Client: How does a binder grip a site where proline, methionine and other nonpolar side chains lie among charges of both signs? The target is the ribonuclease P protein component from Taylorella, and the binder is a nanobody.

Target sequence: MLSNEESSFSKRVRLLNPSEFDQVFKKRMIKRGVFLTLHYSKNDFDYPRLGLVIAKKFFKKAVQRNAIKRILREEFRVRKLQLSSNDYVFRAHKALPPMTLTELKRITKTDVLDLFNRIERNDK

Starting nanobody: QVQLVESGGGLVQAGGSLRLSCAASGFTFPIHLEAWYRQAPGKEREWVAAIIVSDGSTKYADSVKGRFTISRDNAKNTVYLQMNSLKPEDTAVYYCYVISRGSYWGQGTQVTVSA

Consultant: It has to cover nonpolar surface while leaving the charges either paired or in water. Every structure and binding effect here is computed, not measured. Numbering runs sequentially along each chain, without an antibody scheme. Each design is made from the best so far, the incumbent, and compared with it.

Client: The binder's Ile52, in CDR2, rests against the target's Met99 and Glu103. What does I52L do?

Consultant: Predicted binding is weaker, and no reliable pose emerges. Leucine is the same size but branches farther from the backbone, so shape may matter here.

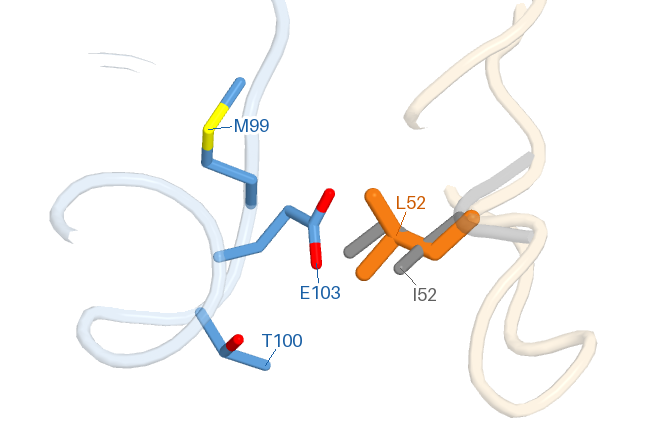
I52L beside Met99, Thr100 and Glu103, with the old side chain gray, the new one orange and target residues blue. These views use one predicted model apiece and draw its polar contacts as dashes; only those that persist from model to model count as bonds in the text.

Client: Arg101 in CDR3 forms a salt bridge with the target's Asp114. And R101N?

Consultant: It scores below the incumbent. Asparagine only grazes target Val34, Thr110 and Asp114, and binder His32 loses its hydrogen bond to target Glu103. Arginine's reach and charge are probably missed.

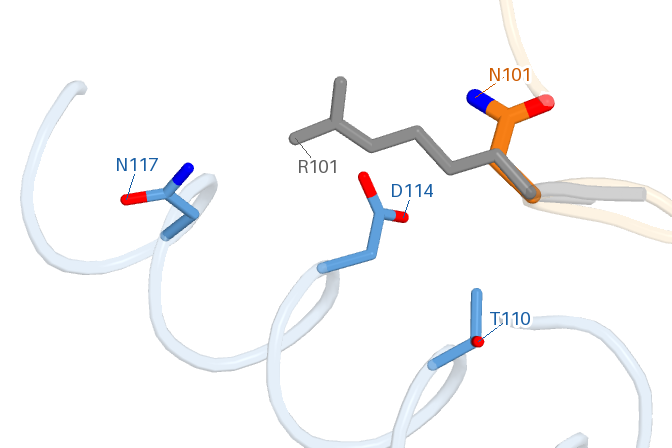
R101N with target Thr110, Asp114 and Asn117.

Client: Ser103 in CDR3 brushes the target's Val34 and Lys94. How does S103R fare?

Consultant: Predicted binding is far weaker. The pose is uncertain, but a long, positive side chain may be repelled by that lysine.

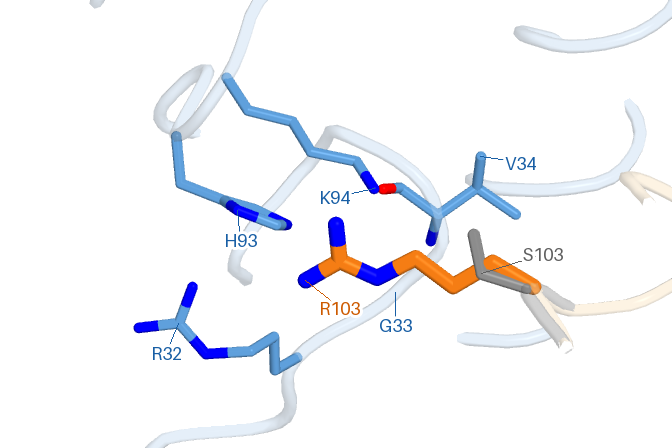
S103R laid onto the earlier design's pose, with target Arg32, Gly33, Val34, His93 and Lys94.

Client: Also in CDR3, Tyr97 hydrogen-bonds to target Lys94, and Ser100 grazes target Thr110. What about Y97F with S100N?

Consultant: By the model, this design is much less likely to bind, and it has no dependable pose. Losing tyrosine's hydroxyl could contribute, but neither replacement can be blamed alone.

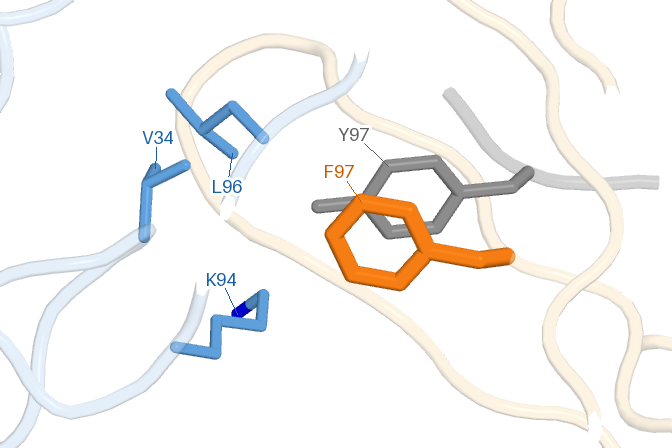
Y97F with target Val34, Lys94 and Leu96.

Client: Leu33 in CDR1 lies against the target's Pro97 and Met99. What follows from L33Y?

Consultant: Predicted binding is stronger, making this the incumbent. The pose shifts: Tyr33 meets target Glu103 and Ile107, and binder Tyr37 gains a hydrogen bond to the backbone of target Pro98. These gains may outweigh losses such as the bond from binder His32 to Glu103.

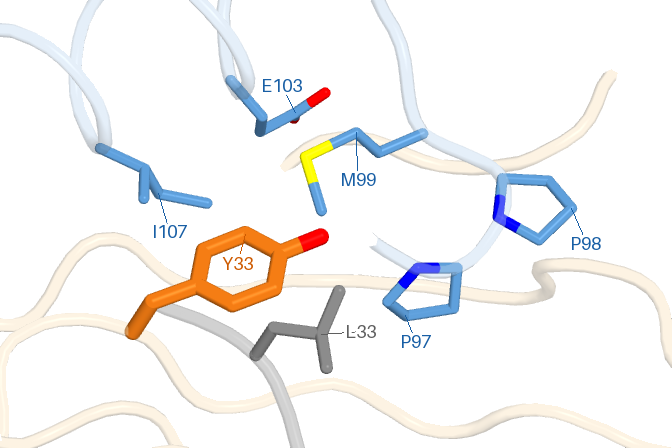
L33Y with target Pro97, Pro98, Met99, Glu103 and Ile107.

Client: With Tyr33 carried forward, binder Ser100 just skims target Val34. And S100G?

Consultant: That scores below the incumbent. Glycine makes little contact, and binder Tyr33 moves from target Glu103 and Ile107 to Pro97. A more flexible CDR3 may be the cost.

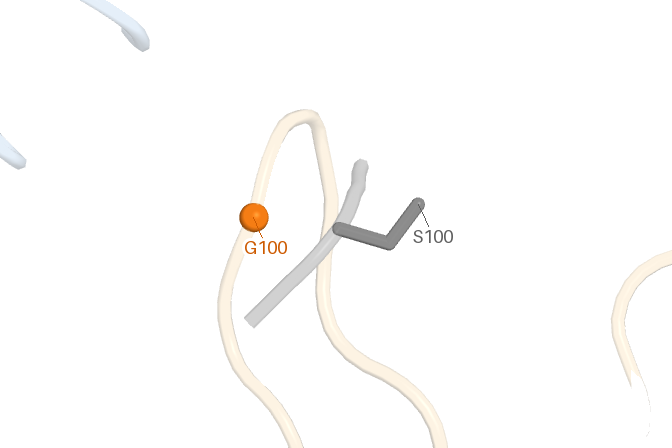
Close-up of S100G, with no target residue near enough to draw.

Client: What if the same serine takes the replacement S100Y?

Consultant: Predicted binding is far weaker, with no trustworthy pose. Serine's faint contact explains neither result, though it may help shape the loop.

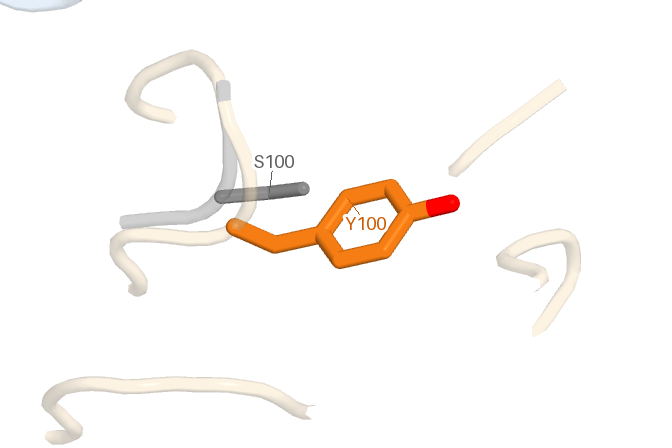
Close-up of S100Y, with no target residue within drawing range.

Client: Binder Tyr33 sits against target Glu103 and Ile107. What does Y33F do?

Consultant: It scores far below the incumbent and cannot be placed reliably. Only the hydroxyl is removed, so a ring here may need a polar tip, although the incumbent shows no hydrogen bond from it to the target.

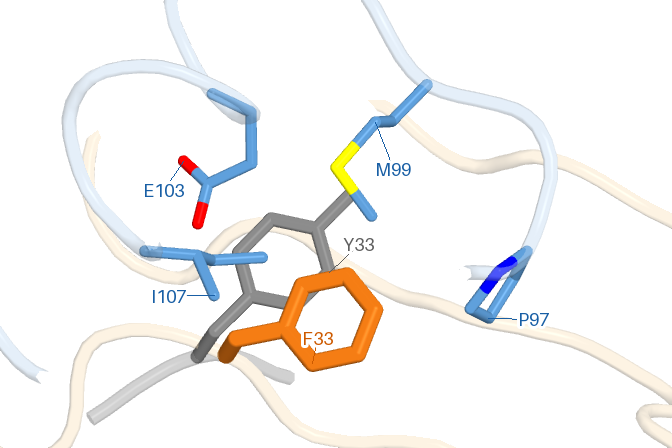
Y33F with target Pro97, Met99, Glu103 and Ile107.

Client: In the incumbent, binder Tyr97 leans on target Pro97. How about Y97W?

Consultant: Predicted binding is much weaker. Tryptophan reaches target Leu96 as well as Pro97, but binder Asp55 loses its salt bridge to target Arg106, and binder Ser57 its hydrogen bond to the same residue. The larger ring may disturb distant contacts.

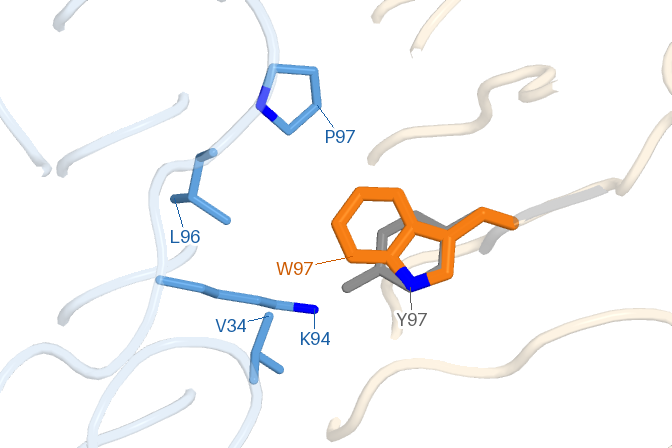
Y97W, with the old binder laid onto the new pose, beside target Val34, Lys94, Leu96 and Pro97.

Client: Binder Ser100 skims target Val34, while binder Ser103 now hydrogen-bonds to target Lys94. What of S100P with S103I?

Consultant: The pair scores far below the incumbent, and its pose is unresolved. Isoleucine's side chain cannot make that bond, and proline constrains the backbone; either could be responsible.

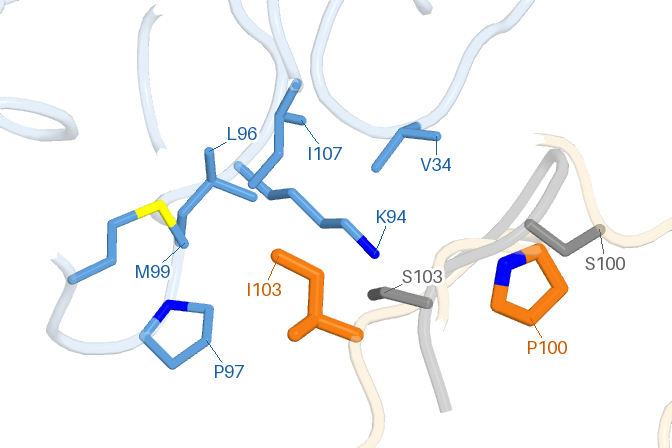
S103I and S100P with target Val34, Lys94, Leu96, Pro97, Met99 and Ile107.

Client: Gly102 in CDR3 has only glancing contact with target Val34. And G102V?

Consultant: The model makes it much less likely to bind. Valine still only grazes Val34, while the pose shifts and binder Tyr37 leaves target Pro97. The loop may need a backbone conformation that glycine adopts more easily.

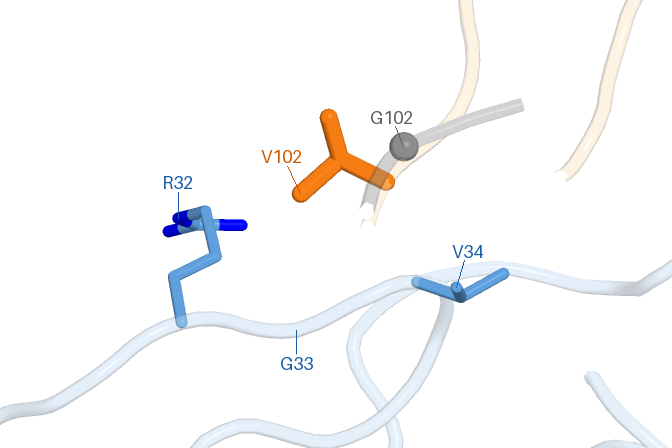
G102V with target Arg32, Gly33 and Val34.

Client: Ser57 in CDR2 hydrogen-bonds to target Arg106. What happens with S57Y plus G102I, at that same glycine?

Consultant: Predicted binding is far weaker, without a reliable pose. The valine result makes isoleucine a suspect, but the tyrosine's share is unknown.

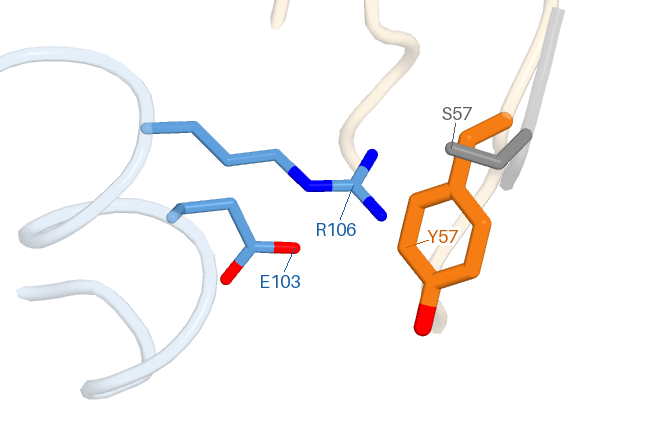
S57Y laid onto the earlier design's pose, with target Glu103 and Arg106.

Client: Back at binder Ser103, with its hydrogen bond to target Lys94, what does S103D do?

Consultant: It scores above the incumbent and takes its place. Aspartate forms a salt bridge with Lys94 and rests against target Val34. The pose shifts, bringing binder Tyr33 onto target Pro97 and giving binder His32 a hydrogen bond to target Thr110. S100G shows those same changes yet scores lower, so charge pairing is the likelier cause, which also fits arginine's poor showing here.

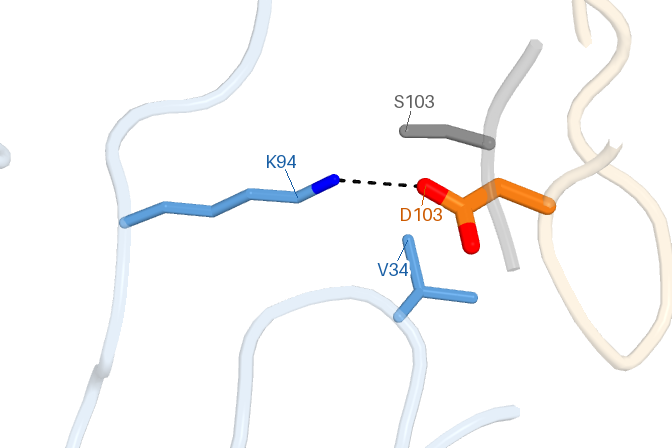
S103D with target Val34 and Lys94.

Client: Binder Tyr33 now covers target Pro97, Pro98 and Met99 and hydrogen-bonds to the Pro98 backbone. Binder Ile52 touches target Met99, Thr100 and Glu103. What about Y33L with I52T?

Consultant: Predicted binding is stronger, and this becomes the incumbent, retaining Asp103. The restored Leu33 contacts target Pro97 and Met99, and Thr52 contacts target Glu103. Binder Ala35 and Tyr37 close onto Pro97, and binder Tyr97 regains its bond to target Lys94. Threonine keeps isoleucine's branching near the backbone and may suit the neighboring glutamate, but the two replacements cannot be credited separately.

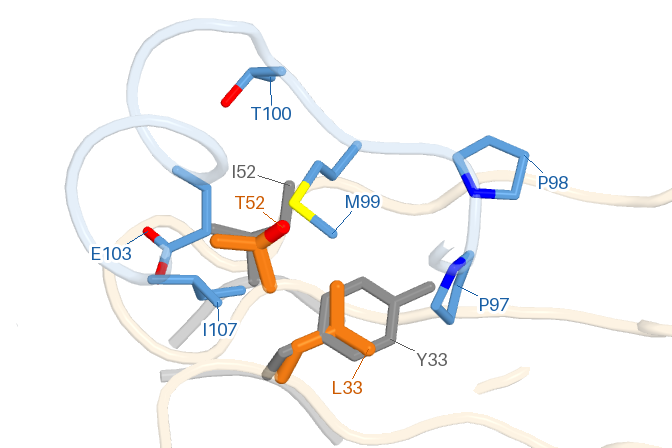
Y33L and I52T with target Pro97, Pro98, Met99, Thr100, Glu103 and Ile107.

Client: Binder Arg101 now lies along target Thr110 and Asp114. How does R101G fare?

Consultant: It is less likely to bind, by the model. Glycine scarcely reaches target Val34 and Thr110, binder Phe29 loses contact with Thr110, and binder His32 loses its hydrogen bond there. As with asparagine, a shorter residue seems to leave this edge unsupported.

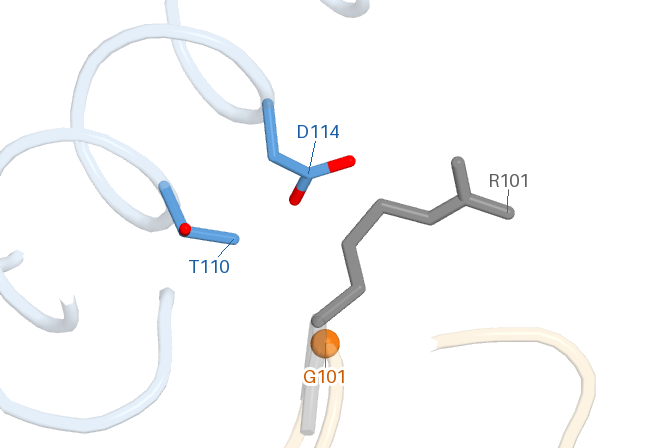
R101G with target Thr110 and Asp114.

Client: Binder Tyr97 both hydrogen-bonds to target Lys94 and touches target Pro97. And Y97H?

Consultant: It scores far below the incumbent. Histidine keeps the proline contact but not the bond, and binder Tyr37 comes away from Pro97. Tyrosine's length and hydroxyl probably let it serve both target residues.

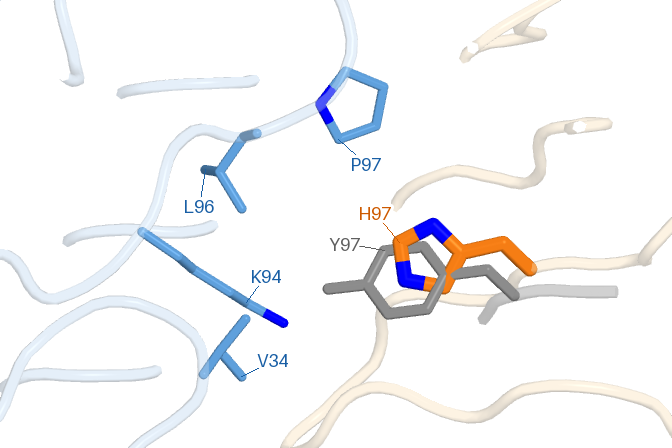
Y97H with target Val34, Lys94, Leu96 and Pro97.

Client: Which design comes out best overall?

Consultant: The incumbent reached through Y33L with I52T. Since position 33 is leucine again, it differs from the start only by I52T and S103D. Its predicted binding is far stronger than the starting design's, and its interface is modelled with confidence.

Final nanobody: QVQLVESGGGLVQAGGSLRLSCAASGFTFPIHLEAWYRQAPGKEREWVAAITVSDGSTKYADSVKGRFTISRDNAKNTVYLQMNSLKPEDTAVYYCYVISRGDYWGQGTQVTVSA

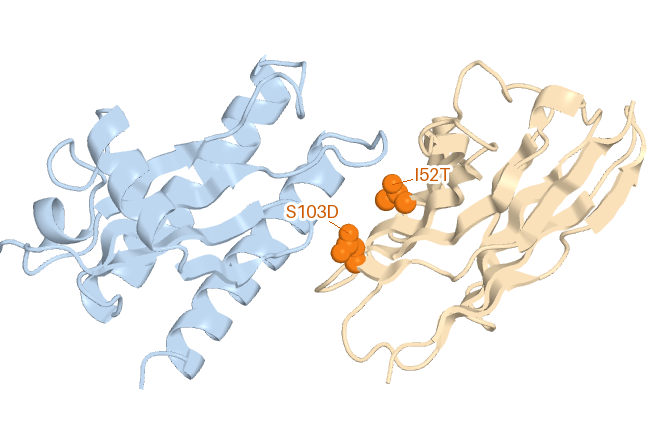
The whole final complex, with the target pale blue, the binder pale orange and the side chains changed by I52T and S103D as orange spheres.

Client: So what does this target want from a binder?

Consultant: The predictions favor nonpolar cover for the target's Pro97 to Met99 loop, supplied by binder Leu33, Ala35, Tyr37 and Trp47, with binder Ile99 against target Val34 and Ile107. For target Lys94, they favor an acid at binder position 103 and tyrosine at 97.

Along the target's helical surface, they favor polar partners: binder His32 and Ser54 hydrogen-bond to Glu103, with binder Thr52 alongside, while the long binder Arg101 reaches Thr110 and Asp114. The choice of leucine or tyrosine at binder position 33 may depend on the surrounding residues.

They argue against giving the binder arginine at 103, leucine at 52, phenylalanine at 33, other rings at 97 or a short residue at 101. They also favor keeping binder Ser100 and Gly102, which appear to matter despite hardly meeting the target.